# Substitutions in a nanobody against a DUF6922 domain-containing protein

The target is a DUF6922 domain-containing protein from Candidatus Gottesmanbacteria, possibly one domain of it: MENAKLPTSLPREFYRYFWDVNAEKLNPAEHPKYVINRLMNIGNVPSIRWMRQSFSQELIVETVKTVRDFSSTTAMFWAHFYHIPREEVTCMQEPYLSMRRKFWHD

Starting nanobody, numbered sequentially along the chain: QVQLQESGGGLVQAGGSLRLSCAASGRTSSLYSMGWFRQAPGKEREFVATVRLDYGLTVYADFVKGRFTLSRDNAKNMVYLQMNSLKPEDTAVYYCGASNSRIIGRRVREYNYWGQGTQVTVSS

Predicted starting complex, target first:
């Protein structure tokens, strides 16, 4: 199935995952990694399905590899799902790995 | 263990422009956002603008109305606030704030580190 152009607005049903911005004005085409990262961390099944249908696998993989803003569990899951070597995932490298353990355990 | 230093404040006539800078040093890899707040005499510190450092996503207070632009230079650990079309009511001490929270915050309590502030005075 051919992917459409990148979405320029969020479906209203997913606004609740983006409470820290004005979700109505958020343009996923301008900040795709932010949207992908947020849904990967806290989205529900419908939002994950939408994310995978809306963005190319290449962009999703790039997000997992380069964005440090993941919980450890989330990063491990998606890296495994997309067969991304651990050494290529930024948030699984120092210093982010050590900072995440400290924050997580207090 | 993050230090923030503001610069660029000053006196400007209404309608004029200023560019504020904020340099971060120390454990800057822990930061997710940097932004600007302002405080006029006798008022509470209020949100102006913030940027998610990883994404460049910016959020502005409603009163900005396109007059200010926040940008970042991650290589230099700098953020810049370009303030155009300045009004006398923009007169305040402008504070740089930084947060180690993954969530974009618009409230003072959501920022962990602060600079000492830079005065912006807009004369009529």
């Amino acid at each position: 199935m051919e992917n459409a152009k990148l979405p320029t607005s969020l479906p209203r049903e997913f606004y609740r995952y983006f409470w820290d911005v004005n979700a109505e004005k958020l343009n996923p085409a301008e900040h795709p990694k932010y949207v992908i990262n947020r849904l990967m961390n806290i989205g529900n099944v419908p939002s994950i399905r939408w994310m995978r249908q809306s963005f190319s696998q290449e962009l999703i993989v790039e997000t997992v590899k380069t964005v440090r803003d993941f919980s450890s569990t989330t990063a491990m899951f998606w890296a495994h799902f997309y067969h991304i070597p651990r050494e290529e995932v930024t948030c699984m490298q120092e210093p982010y790995l050590s900072m995440r353990r400290k924050f997580w355990h207090d | 263990q993050v230090q923030l230093q503001e610069s660029g404040g000053g006196l400007v006539q209404a309608g004029g422009s200023l560019r504020l800078s904020c340099a971060a040093s120390g454990r800057t890899s822990s930061l997710y956002s940097m932004g600007w707040f302002r405080q006029a005499p006798g008022k509470e510190r209020e949100f102006v603008a913030t940027v998610r450092l990883d994404y460049g996503l910016t959020v502005y207070a409603d009163f900005v109305k396109g007059r200010f632009t926040l940008s970042r230079d991650n290589a230099k650990n700098m953020v810049y606030l370009q303030m155009n079309s300045l009004k006398p009511e923009d007169t305040a001490v402008y504070y740089c704030g930084a947060s180690n929270s993954r969530i974009i915050g618009r409230r003072v309590r959501e920022y962990n580190y602060w600079g000492q502030g830079t005065q912006v005075t807009v004369s009529s």

All structures and binding outcomes described here are computed predictions, not measurements.

## Round 1: Y55->L

With the starting nanobody as the template, Y55->L in CDR2 is predicted to diminish binding. The tyrosine rests against target K33, Y34 and V67 and hydrogen-bonds to target N37. Leucine keeps the nonpolar contacts but loses the hydrogen bond, and binder D54 stops packing against target R68. Either the missing hydroxyl or the missing ring could be responsible.

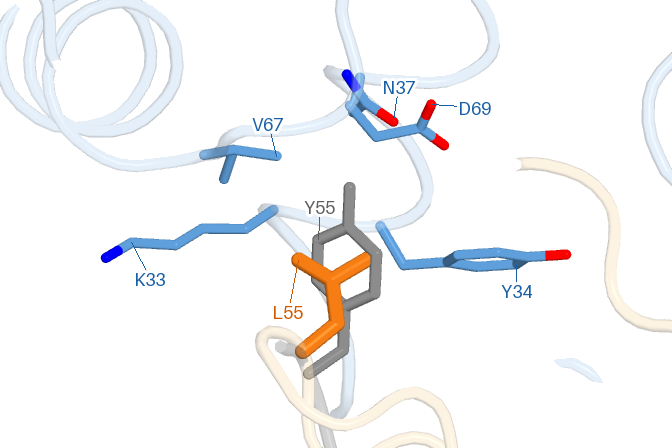
Y55->L beside target K33, Y34, N37 and V67, with the old side chain gray, the new one orange and target residues blue. Dashes in these pictures mark polar contacts in a single prediction; the text follows the consensus of the predictions, so the two can differ.

## Round 2: Y55->F

Y55->F leaves predicted binding about unchanged, and the template keeps its tyrosine. Phenylalanine retains the contacts with target K33, Y34 and V67 and lies against N37 without a hydrogen bond. Elsewhere, binder R52 gains a salt bridge to target D20 and binder D54 a hydrogen bond to the target's R68 backbone, while binder I103 and I104 lose their hold on D20. Set beside leucine, this suggests that the ring matters more than the hydroxyl.

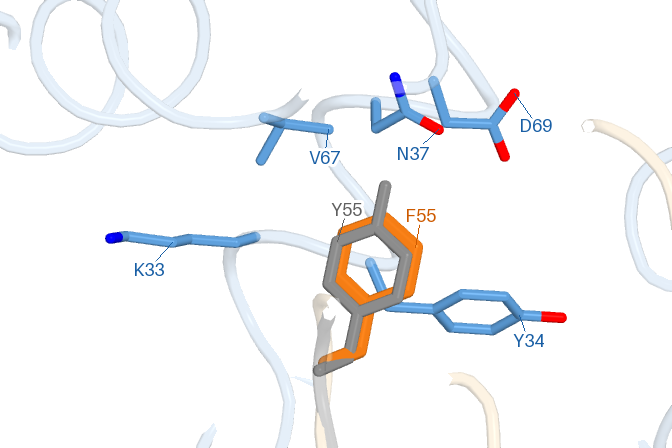
Y55->F with target K33, Y34, N37, V67 and D69.

## Round 3: Y55->N

Y55->N is computed to be strongly unfavorable. The variant cannot be placed on the target with confidence, so its contacts are unknown. A short polar amide probably cannot cover the surface that an aromatic ring occupies between target K33, Y34 and V67.

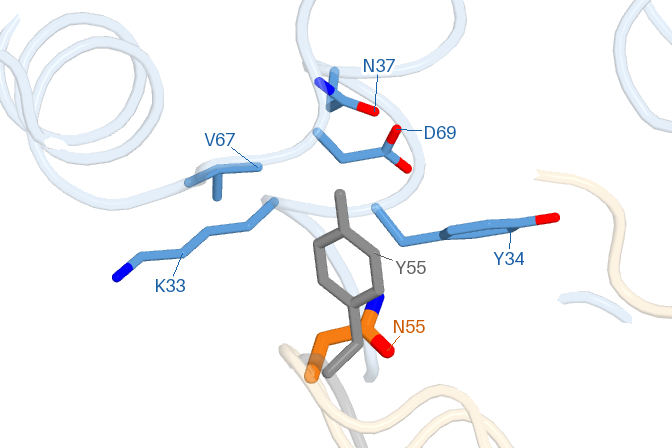
Y55->N laid onto the earlier design's pose, near target K33, Y34, N37 and V67.

## Round 4: D54->Y

The neighboring CDR2 substitution D54->Y is predicted to diminish binding. Aspartate lies against target R68 and forms a salt bridge with it. Tyrosine still touches that arginine and hydrogen-bonds to it, but a neutral partner appears to be a poor replacement for an opposite charge.

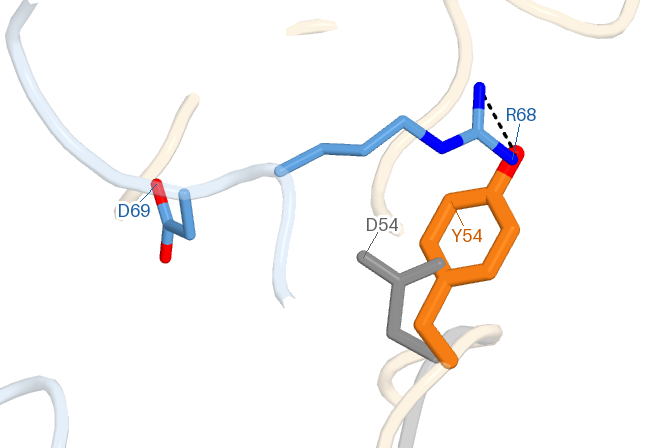
D54->Y with target R68 and D69.

## Round 5: D54->N

D54->N is computed to be unfavorable. Asparagine is close to aspartate in size but uncharged, and it only grazes target R68 and D69. Binder R102 also loses its salt bridge to target D69, and binder I103 and I104 lose contacts with target D20. New interactions of binder R52 with D20 and binder Y55 with D69 do not compensate. That so small a change has a cost points to the charge at position 54.

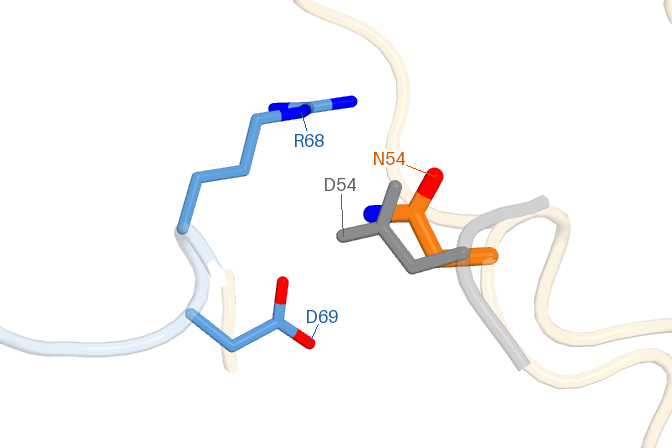
D54->N with target R68 and D69.

## Round 6: L57->Y

L57->Y, also in CDR2, is predicted to diminish binding. Leucine sits against target H31 and Y34, whereas the larger tyrosine keeps H31, leaves Y34 and reaches target V21 and L26. Binder D54 and Y55 pick up contacts with target R68 and N37, respectively, but binder I104 no longer packs against target D20. The compact leucine may simply fit better beside Y34.

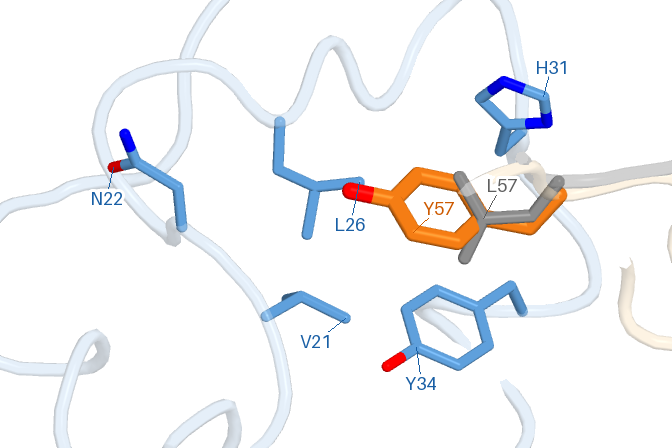
L57->Y among target V21, N22, L26, H31 and Y34.

## Round 7: S30->D

In CDR1, S30->D is computed to be unfavorable. Serine makes only glancing contact with target R68 and M99, and the aspartate variant has no reliable modelled placement, so contacts cannot explain the result. A nearby arginine is evidently no guarantee that an added acid will help.

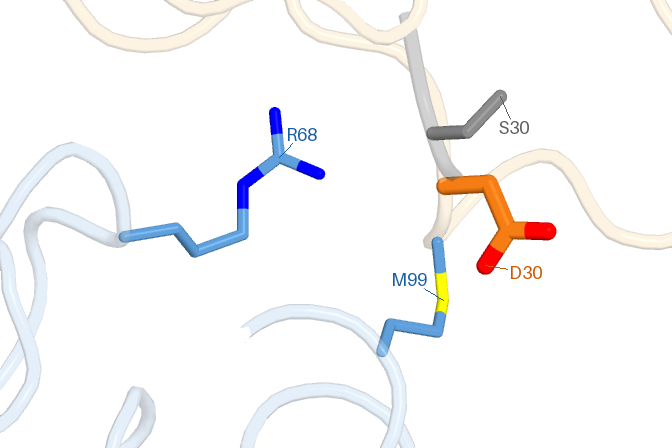
S30->D with target R68 and M99.

## Round 8: L57->K

L57->K is predicted to diminish binding sharply, and the orientation of the nanobody becomes uncertain. Lysine replaces a branched hydrocarbon with a flexible, charged chain next to the rings of target H31 and Y34. The likely cost is a charge on a patch better served by nonpolar contact. The starting nanobody remains the template.

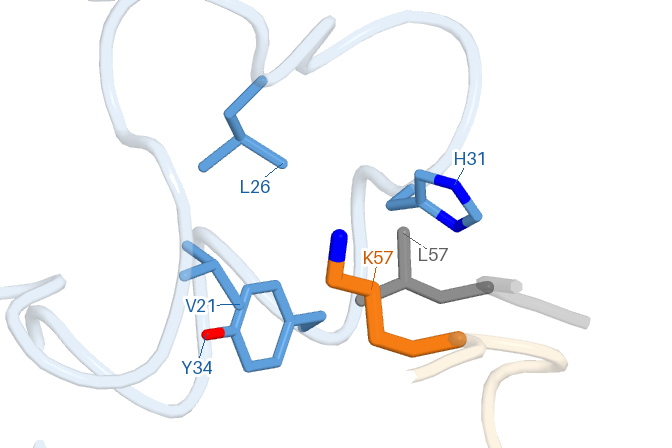
L57->K with target V21, L26, H31 and Y34.

## Round 9: S29->Y

S29->Y in CDR1 is predicted to boost binding. Serine contributes only a hydrogen bond from its backbone to target R68. Tyrosine preserves that bond and lays its ring against P95, Y96 and M99, on a helical stretch near the target's C-terminus. The gain plausibly comes from covering this largely nonpolar surface while giving up no existing contact. Y29 enters the template.

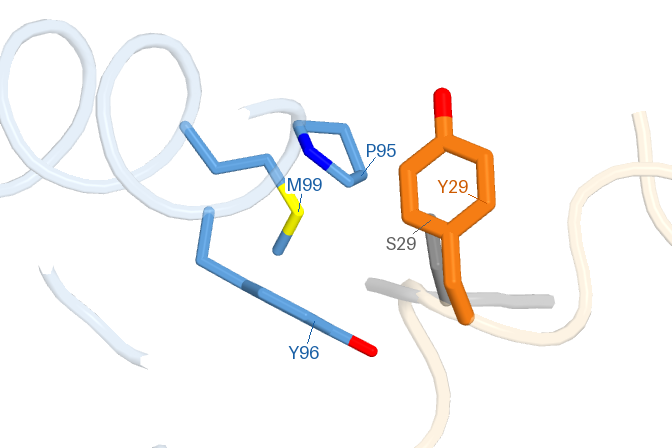
S29->Y with target P95, Y96 and M99.

## Round 10: R106->S

On the Y29 template, R106->S in CDR3 is computed to be unfavorable. The arginine hydrogen-bonds to the backbone of target D20, whereas serine makes no consistent contact with the target. Binder I103 and I104 also lose contacts with D20, although binder R52 gains a salt bridge to it and binder V59 meets target V21. The long arginine may help hold CDR3 against this target loop.

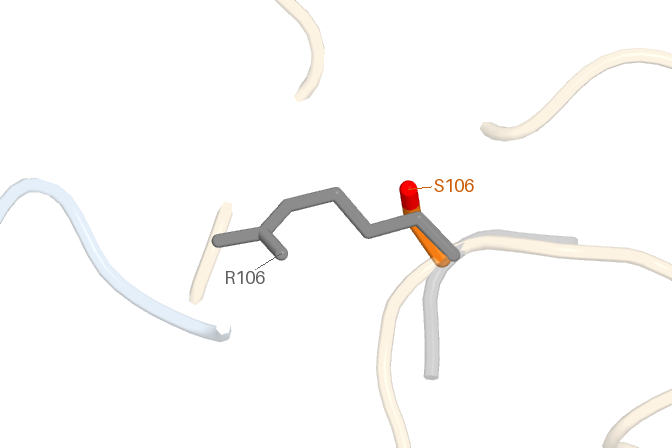
R106->S with the old binder laid onto the new pose and no target residue close enough to be drawn.

## Round 11: R102->K

The conservative CDR3 substitution R102->K is predicted to boost binding. Arginine lies against target D69 and forms a salt bridge with it, but also sits near the like charge of target R100. Lysine stays against D69 without the salt bridge, hydrogen-bonds to the backbone of target F70 and is no longer close to R100. Meanwhile, binder Y55 trades its hydrogen bond to target N37 for one from its backbone to target H31. Relief of repulsion may outweigh the lost ion pair, though the contacts do not settle this. K102 joins Y29 in the template.

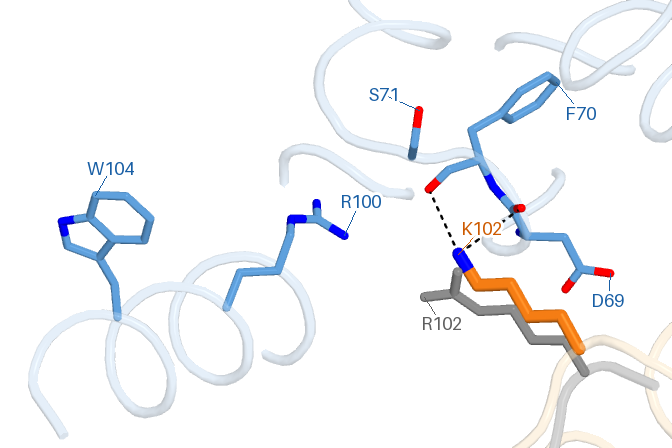
R102->K with target D69, F70, S71, R100 and W104.

## Round 12: D54->R

D54->R is computed to be highly unfavorable, and the variant yields no dependable pose. In the template, aspartate pairs with target R68 while lying near the negative charge of target D69. Reversing the charge might in principle suit D69, but it removes the salt bridge and probably sets two arginines against each other.

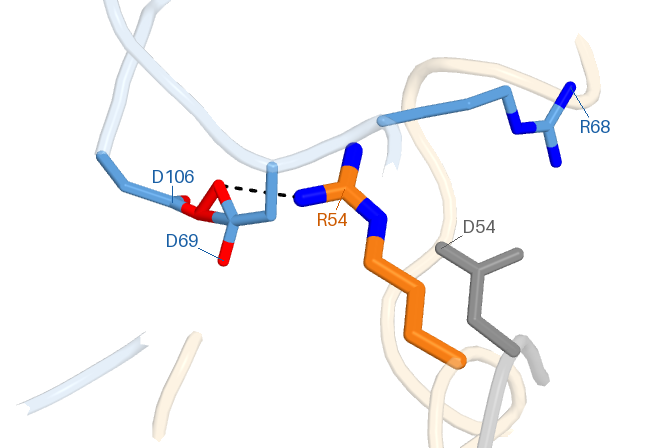
D54->R with target R68, D69 and D106.

## Round 13: D54->K

D54->K is predicted to diminish binding greatly. As with arginine, no trustworthy arrangement of the complex emerges. The slimmer side chain brings no rescue, which suggests that a positive charge facing target R68 is a problem whatever its shape.

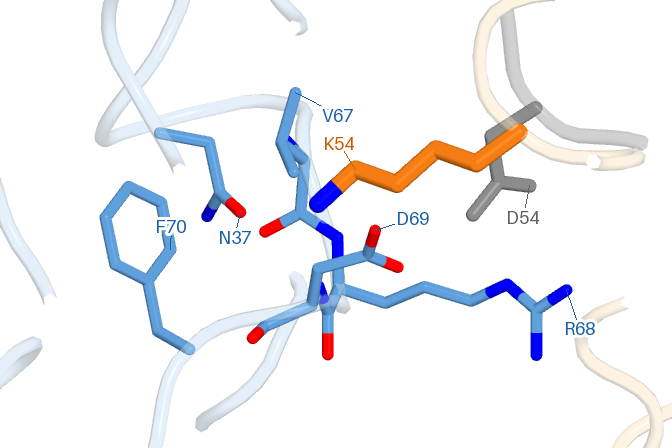
D54->K laid onto the earlier design's pose, near target N37, V67, R68, D69 and F70.

## Round 14: I103->Y

I103->Y in CDR3 is computed to be favorable. Isoleucine contacts target W19 and D20, and tyrosine keeps both while extending to R38 on a target helix. An aromatic ring is well suited to lying beside a tryptophan and the flat, charged end of an arginine, so the broader contact is the probable source of the gain. The template now carries Y29, K102 and Y103.

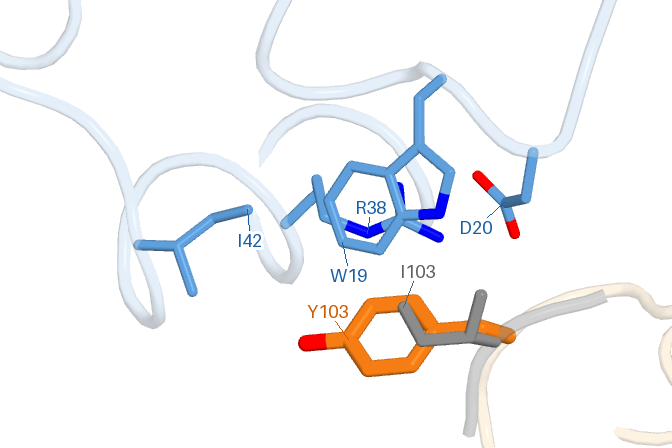
I103->Y with target W19, D20, R38 and I42.

## Round 15: L31->I

L31->I in CDR1 is computed to be neutral. Both residues hydrogen-bond to target R68 through their backbone, an interaction that need not depend on how the side chain branches. The template retains leucine.

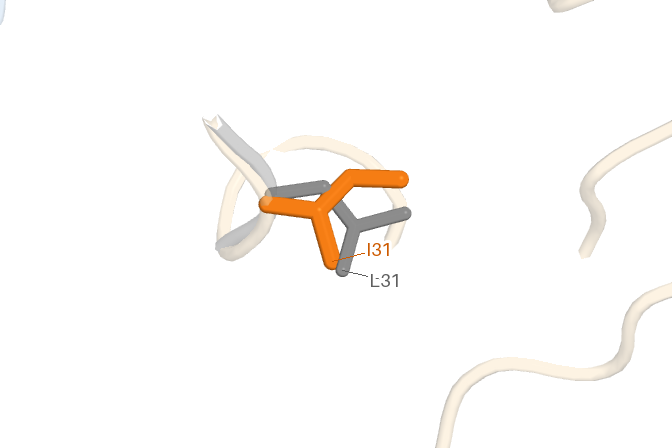
L31->I, with no target residue close enough to be drawn.

## Round 16: T58->A

Predicted binding stays about the same with T58->A in CDR2. Neither threonine nor alanine touches the target consistently, so trimming the side chain appears to remove nothing the interface uses. The substitution is not carried forward.

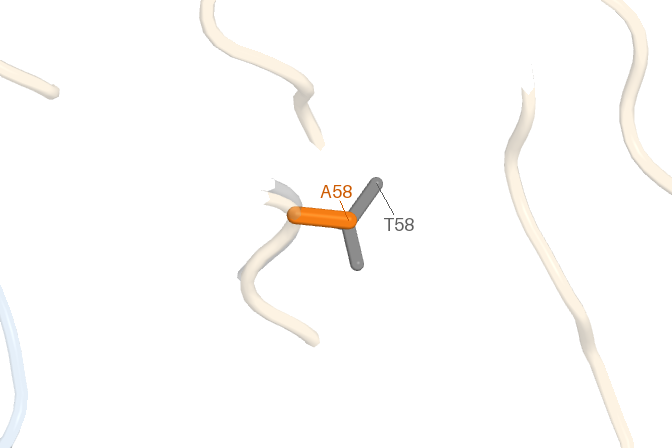
T58->A, with no target residue close enough to be drawn.

## Round 17: Y103->E

Y103->E is predicted to diminish binding severely. Of the tyrosine's contacts with target W19, D20 and R38, glutamate keeps only W19, and it forms no salt bridge with R38. It offers less nonpolar surface than either tyrosine or isoleucine, and its charge may be unwelcome near D20.

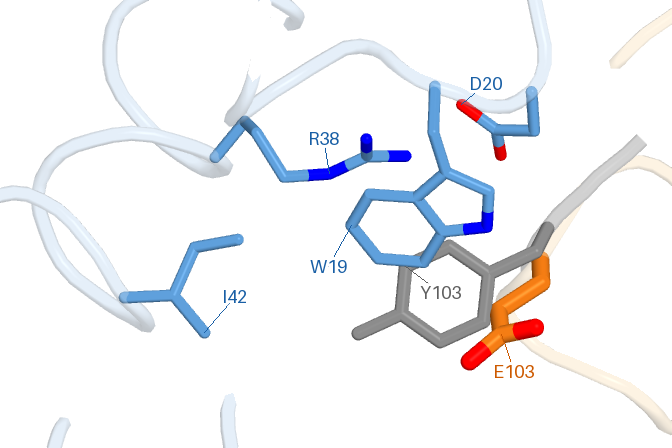
Y103->E with target W19, D20, R38 and I42.

## Round 18: D54->L

D54->L is computed to be strongly unfavorable, and the template is unchanged. Leucine only brushes target V67, R68 and D69 and can offer R68 neither a salt bridge nor a side-chain hydrogen bond. Every replacement tried here, whether aromatic, polar, basic or aliphatic, gives up the negative charge, which is the simplest explanation for their shared cost.

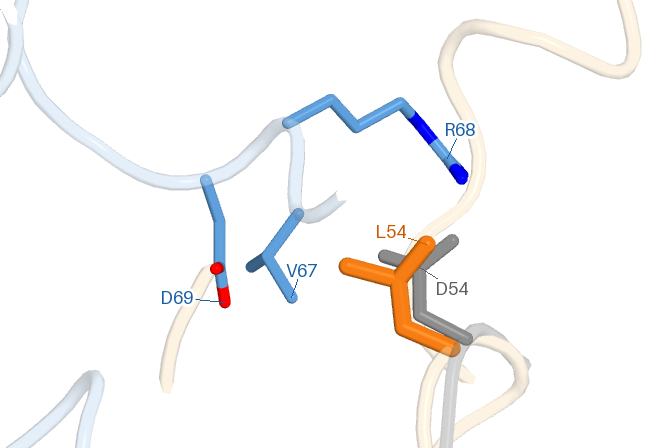
D54->L with target V67, R68 and D69.

## The resulting design

The overall best design combines S29->Y, R102->K and I103->Y. It is predicted to bind far better than the starting nanobody, and its interface is modelled with confidence.

Final sequence: QVQLQESGGGLVQAGGSLRLSCAASGRTYSLYSMGWFRQAPGKEREFVATVRLDYGLTVYADFVKGRFTLSRDNAKNMVYLQMNSLKPEDTAVYYCGASNSKYIGRRVREYNYWGQGTQVTVSS

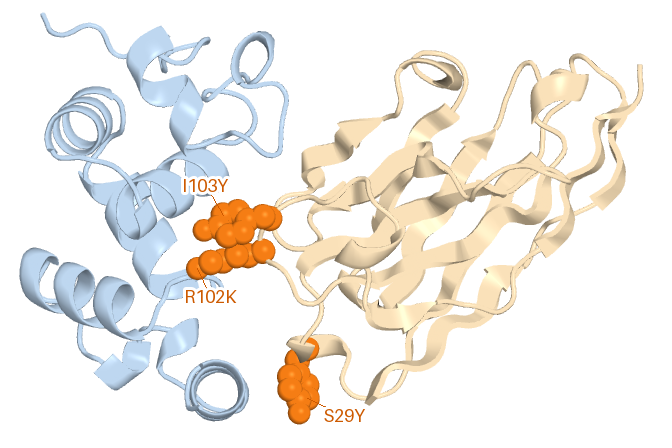
The whole final complex, with the target pale blue, the binder pale orange and the side chains that differ from the start as orange spheres.

## What the predictions favor against this target

The interface centers on the target loop bearing R68 and D69. Target R68 pairs with binder D54, hydrogen-bonds to the backbone of binder residues 29 and 31, and touches binder Y32. Target D69 forms a salt bridge with binder R52 and, in the final model, a hydrogen bond with binder Y55. The predictions favor keeping aspartate at binder position 54. At position 102, between target D69 and R100, they prefer lysine to arginine, although the lysine's hydrogen bond to target F70 does not persist in the final model.

Around this charged center, the predictions favor aromatic side chains at three binder positions: tyrosine at 29 against target P95, Y96 and M99, tyrosine or phenylalanine at 55 against K33, Y34 and V67, and tyrosine at 103 against W19, D20 and R38. Bulk is not favored everywhere, since leucine is preferred to tyrosine at binder position 57, beside target H31 and Y34. Binder I104 and R106 hold target D20 through hydrogen bonds, and the arginine is preferred to serine. Binder positions 31 and 58 tolerate the modest changes tried.

The largest predicted losses come from a basic or aliphatic residue at binder position 54, a small polar one at 55, a positive charge at 57 and a negative charge at 103. The predictions also disfavor leucine at 55 and aspartate at 30.